The target is YhcF, a GntR-family DNA-binding transcriptional regulator from Bacillales.

Target sequence: MSVQFDPTKAIYAQIADYYYQQICSCALAPGEKLPSVRETAQKLQVNPNTVSRSYLEMDRDGVTFSKRGQGTFVTTDLTVIANLKKTLAKKQMEDCVAYLRKLGYNNEDMVHALKQLLQEEKGT

Starting minibinder sequence: MVEEAKKLEKFIKNPNVTLSQFDAYLDKFLDAYFEQEFSREEMRKILETLKRAYKVFEEKFGTNERSFRYLKVIIGFLEEMLQ

In silico complex, binder last:
């Protein structure tokens, strides 16, 4: 079963986001080993070269690091992980706000709608 | 990609290469590399080019530079795929 990718966005960035979500939620703990490039390519049914690009980008971001002959690991720098979480959350909120403005929402409308949505999930 | 690989090999042999020049050529090489798929034979050739770059870089610039880390990471990925 393959993961569904948005074809309008770069696949390597979506692979990185897939792992970033696991890192931010601690499903992949600090210092934990990521699957190999080959294992990820098989799991996600993508070209290994695309996975290699994704892993290099995560290394450039400082979120992962490589140990010679041992693989790729989640950073142990908790500040990096905390900043990653903030960046990802901010990006999602910006996209949401931009779309809601296209629908005619002002700031008060957005806050009210979000508050109501969260109360509905609690109240069942 | 063949063209970027040949440029990297030629530039590696140039004794007057600066770190900044090497970084720029490696970035261009990696951009081209990630745009394509390669046969196993092609991957072996790319791996050998990167191993030569790795040795020359280590001797000339040491091991504490960003490009050395990138070479090491990509070499590792290729070695895993070719096992």
């Amino acid at each position: 079963m393959s993961v569904q990718f948005d074809p309008t966005k770069a696949i390597y960035a979506q692979i990185a986001d897939y792992y970033y979500q696991q890192i931010c939620s601690c499903a992949l703990a600090p210092g934990e080993k990521l699957p190999s490039v080959r294992e990820t390519a098989q799991k996600l049914q993508v070209n290994p070269n695309t996975v290699s690009r994704s892993y290099l980008e995560m290394d450039r971001d400082g979120v992962t690091f490589s140990k010679r002959g041992q693989g790729t690991f989640v950073t142990t720098d908790l500040t990096v992980i905390a900043n990653l979480k903030k960046t990802l959350a901010k990006k999602q909120m910006e996209d949401c706000v931009a779309y809601l403005r296209k629908l005619g929402y002002n700031n008060e409308d957005m806050v009210h709608a979000l508050k109501q949505l969260l109360q509905e999930e609690k109240g069942t | 990609m063949v063209e970027e690989a040949k440029k990297l090999e030629k530039f590696i042999k140039n004794p007057n290469v600066t770190l900044s020049q090497f970084d720029a050529y490696l970035d261009k090489f990696l951009d081209a590399y990630f745009e394509q798929e390669f046969s196993r034979e092609e991957m072996r050739k790319i791996l050998e080019t990167l191993k030569r770059a790795y040795k020359v870089f280590e001797e000339k610039f040491g091991t504490n530079e960003r490009s050395f880390r990138y070479l090491k990471v990509i070499i590792g990925f290729l070695e895993e795929m070719l096992q």

All structures and outcomes described here are computed predictions, and none has been measured in the laboratory.

The first step is V17L. The short version: little or no predicted change in binding relative to the starting design. The mutation slightly enlarges a hydrophobic side chain in a binder loop. Neither version can be placed reliably on the target, so there are no contacts to interpret, and the starting design remains the incumbent.

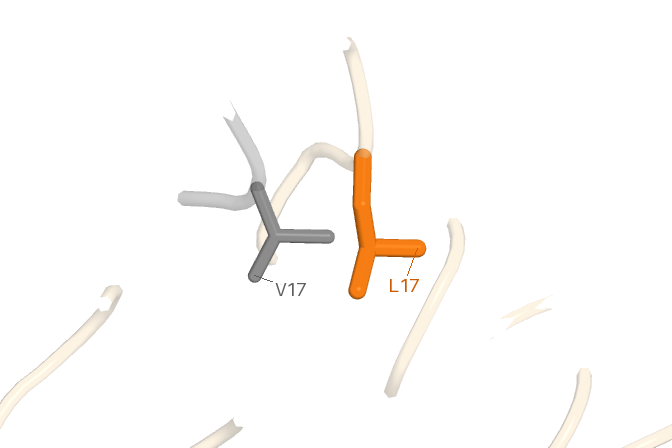
V17L, with no target residue near enough to draw; close-ups show the old side chain in gray, the new one in orange and any target residues in blue. Throughout, dashed lines are the polar contacts of just the one model drawn; the description keeps to bonds found in a majority of the models.

Step 2 is E37R, for which the model indicates improved binding to the target. With Glu37 in this loop, the binder has no dependable docked position. With Arg37 it has one, in which the arginine just grazes the target's Asn47. So light a contact hardly explains the gain, and removing the acid may matter as much as adding the base. E37R is carried forward.

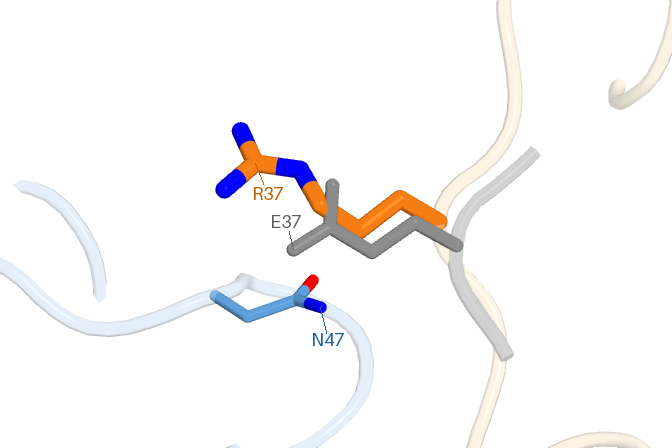
E37R beside the target's Asn47.

In step 3, D27E is predicted to be very harmful to binding. The binder's Asp27, in helix 2, has no steady partner on the target, yet lengthening it by a methylene while keeping its charge leaves the complex without a reliable arrangement. The contacts do not explain this result. The incumbent stays.

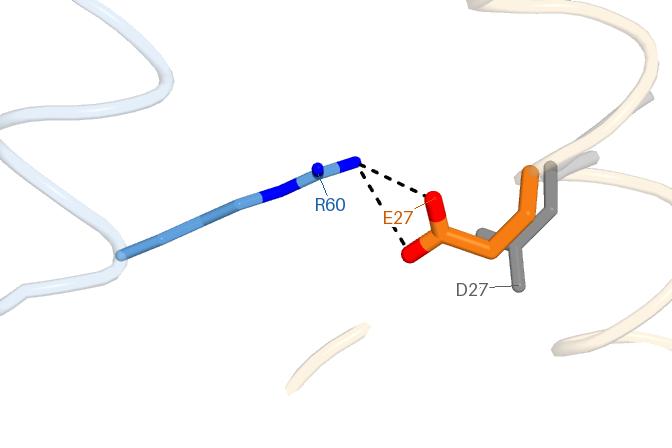
D27E with the target's Arg60.

Step 4 compares Y33E with the incumbent, and its predicted binding is worse. The binder's Tyr33, in helix 2, rests against the target's Asn49 and hydrogen-bonds to it through both backbone and side chain. With Glu33 the placement becomes uncertain. Glutamate could still offer the backbone bond, so the loss probably lies in the ring's packing surface and the reach of its hydroxyl. Tyr33 is retained.

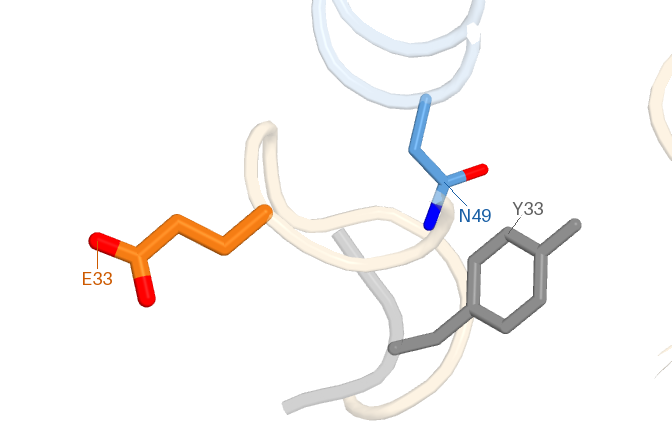
Y33E, overlaid on the earlier design's pose, with the target's Asn49.

Step 5 is L30M+M81T. In short, binding is expected to be much worse. In the incumbent, Leu30 of helix 2 lightly touches the target's Leu56, while Met81 of helix 4 lies against the target's Val37 and Pro48. The double mutant has no well-defined binding mode. Threonine is shorter, more polar and less suited to a helix than methionine, so it may cover that nonpolar patch poorly, but this step cannot divide the blame. Neither mutation is kept.

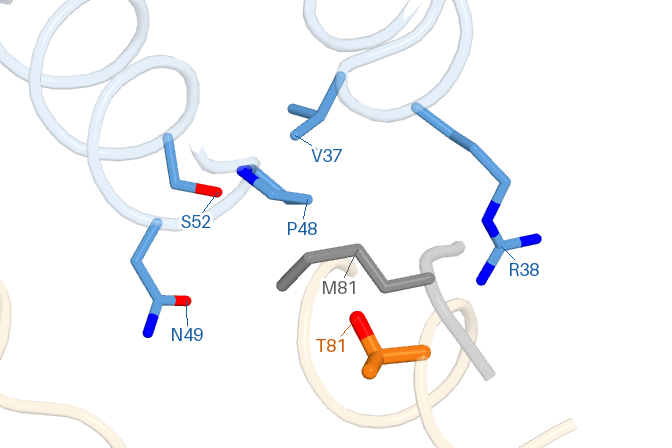
M81T among the target's Val37, Arg38, Pro48, Asn49 and Ser52.

Step 6 takes L30M alone, and the model reports severely impaired binding. The binder's Leu30 only brushes the target's Leu56, yet Met30 is enough to unsettle the docking. Branched leucine may hold helix 2 in a shape that flexible methionine does not support. L30M could therefore account for the previous result by itself, which leaves the effect of M81T unknown. The incumbent keeps Leu30.

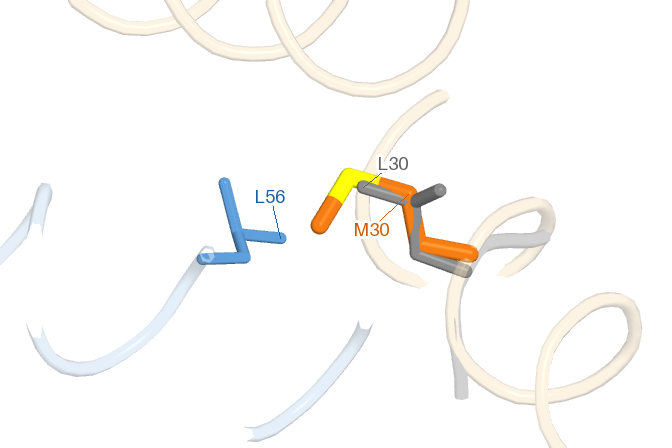
L30M next to the target's Leu56.

In step 7, V73F+E80D is expected to be strongly detrimental to binding. Both positions are in binder helix 4, where Val73 packs against the target's Leu56 and Glu80 skims the target's Ser36, Val37 and Gly71. The variant cannot be positioned with confidence. Phenylalanine may crowd a space that fits valine, and aspartate may fall short of glutamate's partners, but neither mutation is examined alone. Both are dropped.

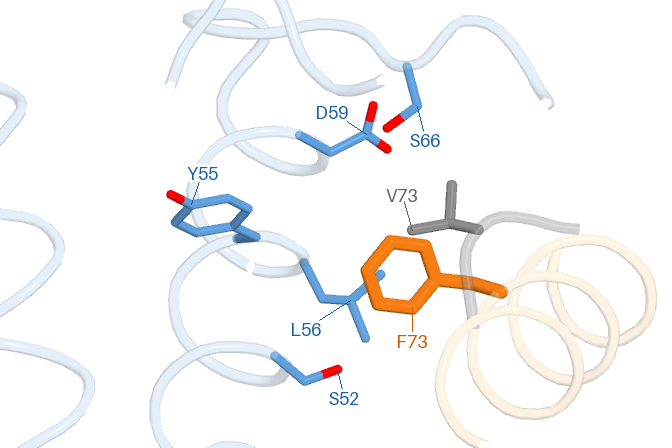
V73F with the target's Ser52, Tyr55, Leu56, Asp59 and Ser66.

Step 8 sets Y70W+E79W against the incumbent, and its modelled binding is far worse. In binder helix 4, Tyr70 lies against the target's Leu56 and Arg60 and hydrogen-bonds to that arginine, while Glu79 forms a salt bridge with the target's Arg68. With tryptophan at both sites, no convincing complex emerges. The pair adds bulk and removes a hydroxyl and a carboxylate that suit arginine partners, and any of these changes might contribute. The incumbent is unchanged.

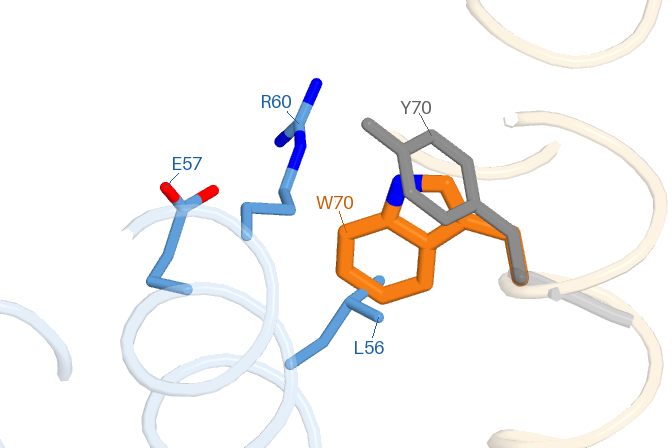
Y70W, overlaid on the earlier design's pose, with the target's Leu56, Glu57 and Arg60.

Step 9 is F77E. The short verdict: binding is predicted to be far weaker. The binder's Phe77, in helix 4, nestles against the target's Val37, Ser52 and Tyr55, whereas the Glu77 variant finds no settled position. This largely nonpolar patch suits an aromatic ring. A carboxylate would presumably lose that packing and have to shed water with no positive partner to compensate. Phe77 stays.

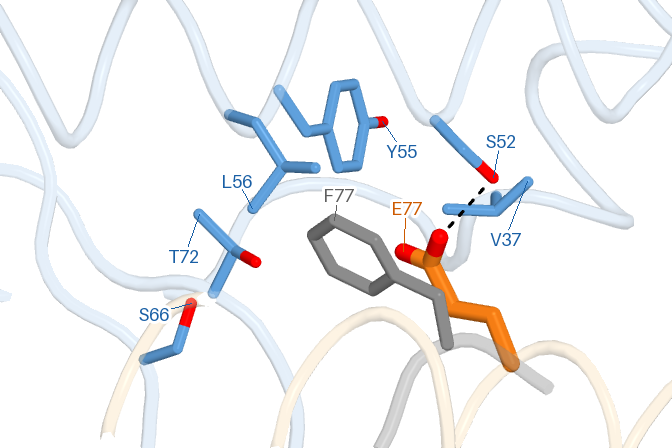
F77E among the target's Val37, Ser52, Tyr55, Leu56, Ser66 and Thr72.

For step 10, R69L, the model gives greatly impaired binding. Arg69, in binder helix 4, makes a salt bridge with the target's Asp59 and also hydrogen-bonds to that residue's backbone. A leucine side chain can do neither, and the variant's docking is unresolved. The arginine appears to serve as a polar anchor, and it is retained.

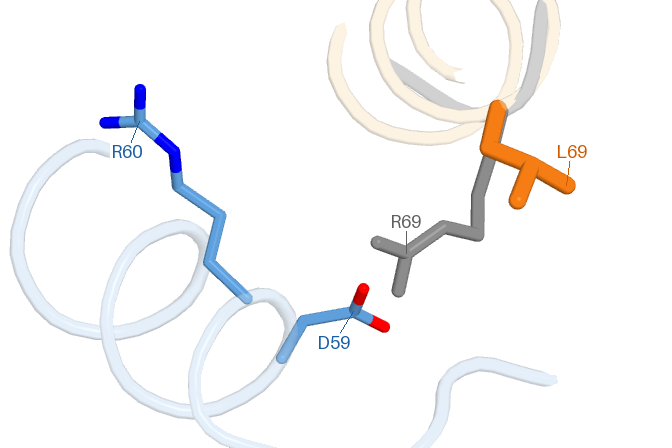
R69L, overlaid on the earlier design's pose, with the target's Asp59 and Arg60.

In step 11, K72E is predicted to be highly beneficial to binding. Neither Lys72 nor Glu72, in binder helix 4, holds a steady contact with the target in this comparison, and the differences appear elsewhere. The backbone of the binder's Gln36 gains a hydrogen bond to the target's Asn47. The target's Ser66 gains a bond from binder Arg69 to its backbone, along with packing from binder Val73. The binder's Tyr70 loses its hydrogen bond to the target's Arg60.

One plausible reading is electrostatic. This face of the target is rich in arginine, so exchanging a positive charge for a negative one may help the helix settle even without a direct salt bridge. K72E joins E37R in the incumbent.

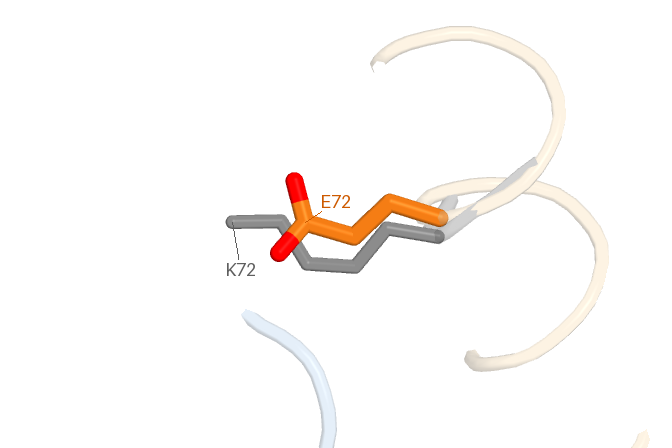
K72E, with no target residue close enough to be shown.

Step 12 weighs E79Q against the new incumbent, and its computed binding is worse. The salt bridge from Glu79, in binder helix 4, to the target's Arg68 becomes a hydrogen bond from Gln79. Elsewhere, binder Tyr70 regains its bond to the target's Arg60, and binder Lys51 no longer sits near the like charge of Arg68, but these shifts evidently do not compensate. Because glutamine is nearly the same size as glutamate, the comparison suggests that the charge itself matters. Glu79 is kept.

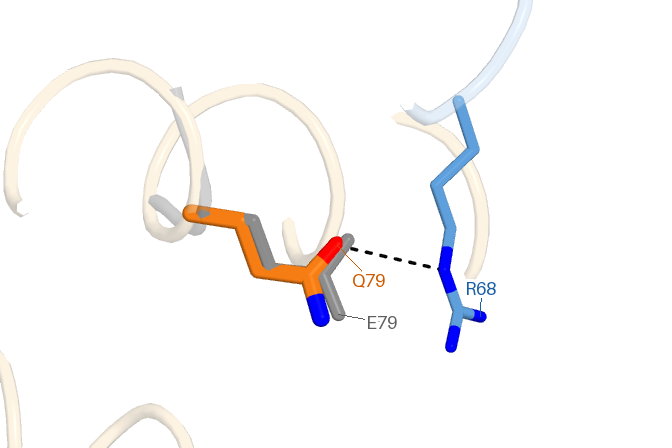
E79Q with the target's Arg68.

Step 13 is L82P. In brief, predicted binding is much poorer. The binder's Leu82, at the end of helix 4, makes only glancing contact with the target's Arg38, yet the Pro82 variant has no trustworthy placement. Proline lacks a backbone amide hydrogen and restricts the chain, so it may distort the turn that carries the binder's Glu80 and Met81. The mutation is discarded.

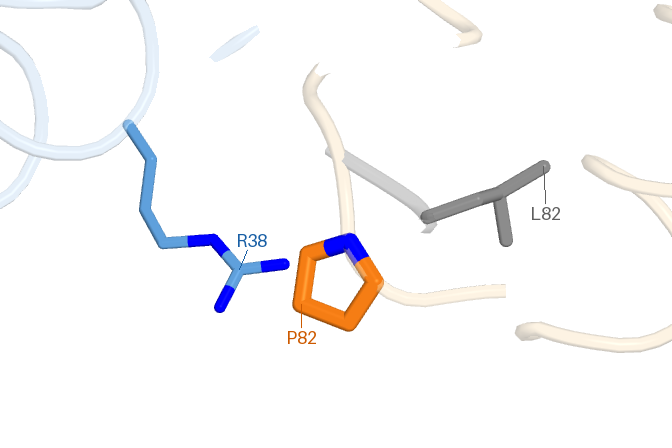
L82P, overlaid on the earlier design's pose, with the target's Arg38.

For step 14, G76Y, the model points to impaired binding. Gly76, in binder helix 4, scarcely reaches the target's Arg68. Tyr76 spreads across the target's Ser66, Arg68, Gly69 and Gly71 and hydrogen-bonds to the Gly71 backbone. The binder's Phe34 and Ile74 also gain packing against the target's Asn49 and Leu56, respectively, while binder Val73 loses touch with Ser66. Added contact thus does not ensure a better prediction: the large ring may wedge the helix out of a more favorable position. Gly76 remains.

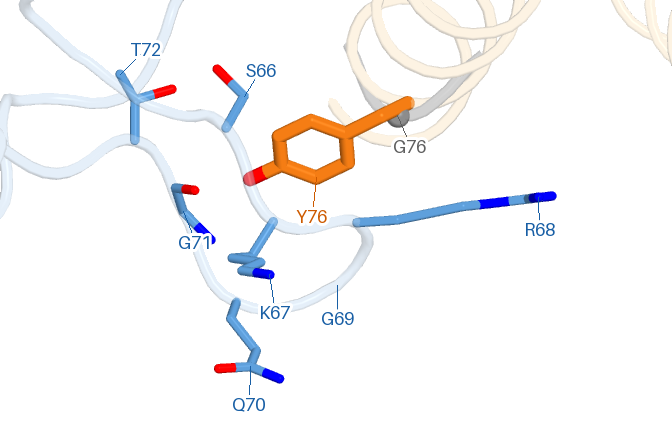
G76Y alongside the target segment from Ser66 to Thr72.

In step 15, D27E+Y70D is predicted to benefit binding. Where the binder's Asp27 has no steady contact, Glu27 forms a salt bridge from helix 2 to the target's Arg60. In binder helix 4, Tyr70's packing against Arg60 gives way to a salt bridge from Asp70, which also rests on the target's Leu56. Binder Ile74 gains packing on Leu56 too, although binder Arg66 now lies close to the like charge of Arg60.

D27E alone is strongly unfavorable in step 3, so its effect may depend on its surroundings. Replacing the tyrosine could leave room for both acids to converge on Arg60. However, K72E is also present now, and Y70D is never tried alone, so the credit belongs to the pair. Both mutations are carried forward.

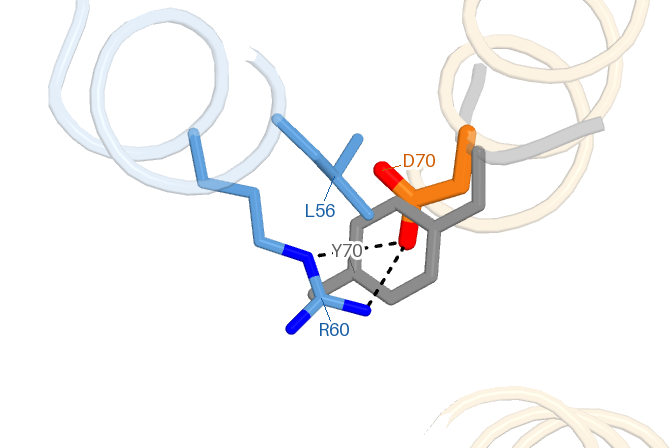
Y70D with the target's Leu56 and Arg60.

Step 16 compares R37Q with the incumbent, and its predicted binding is about equivalent. Arg37 and Gln37 both lean on the target's Asn47 from the binder loop. The backbone of binder Glu80 gains a hydrogen bond to the target's Arg38, while that of binder Gln36 loses its bond to Asn47. A positive charge at position 37 seems dispensable here, consistent with step 2 owing its gain to the removal of glutamate. The incumbent keeps Arg37.

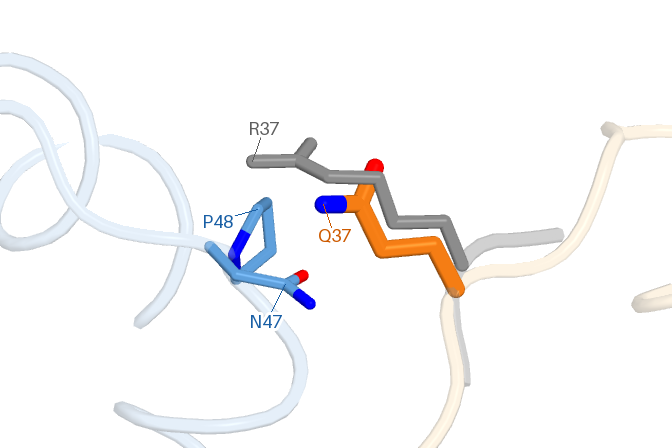
R37Q beside the target's Asn47 and Pro48.

The best design overall is the one from step 15, D27E+E37R+Y70D+K72E. Its predicted binding is far better than that of the starting design, and its interface is modelled with confidence.

Final sequence: MVEEAKKLEKFIKNPNVTLSQFDAYLEKFLDAYFEQRFSREEMRKILETLKRAYKVFEEKFGTNERSFRDLEVIIGFLEEMLQ

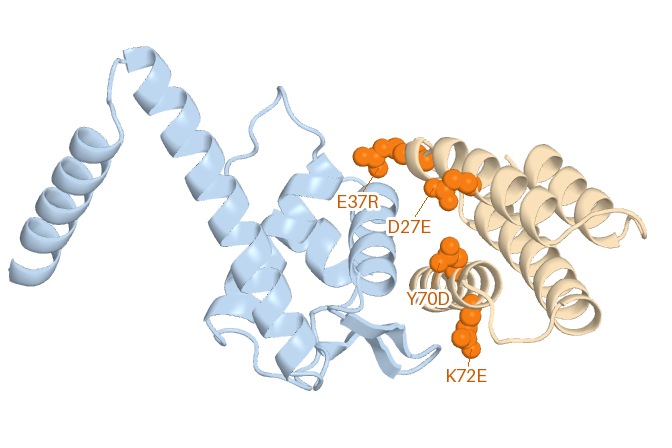
The whole final complex, with the target in pale blue, the binder in pale orange and the side chains that differ from the start as orange spheres.

The predictions favor a binder that presents a nonpolar center surrounded by well-placed charges, mostly along helix 4. At the center, binder position 77 appears to need a large hydrophobic side chain, with phenylalanine covering the target's Val37, Ser52, Tyr55 and Ser66. The binder's Val73, Ile74 and Phe34 gather around the target's Leu56.

Around that center, the predictions favor acids facing the target's arginines: binder Glu27 and Asp70 together at Arg60, and binder Glu79 at Arg68. Glutamate is much preferred to lysine at binder position 72, which lies against Arg68 in the final complex. Binder Glu35 also pairs with the target's Arg53, though no step probes it. The target's Asp59 calls for the opposite charge, supplied by the binder's Arg69 and Arg66. At the target's Asn47 and Asn49, the favored binder has tyrosine at position 33 and either arginine or glutamine at position 37.

The changes to avoid, on these predictions, are glutamate at binder positions 33, 37 or 77, loss of charge at 69 or 79, a bulky ring in place of Gly76, methionine in place of Leu30, and proline at the end of helix 4. The last three sites touch the target only lightly in their original form, so sparse contact is a poor guide to which positions are free to change.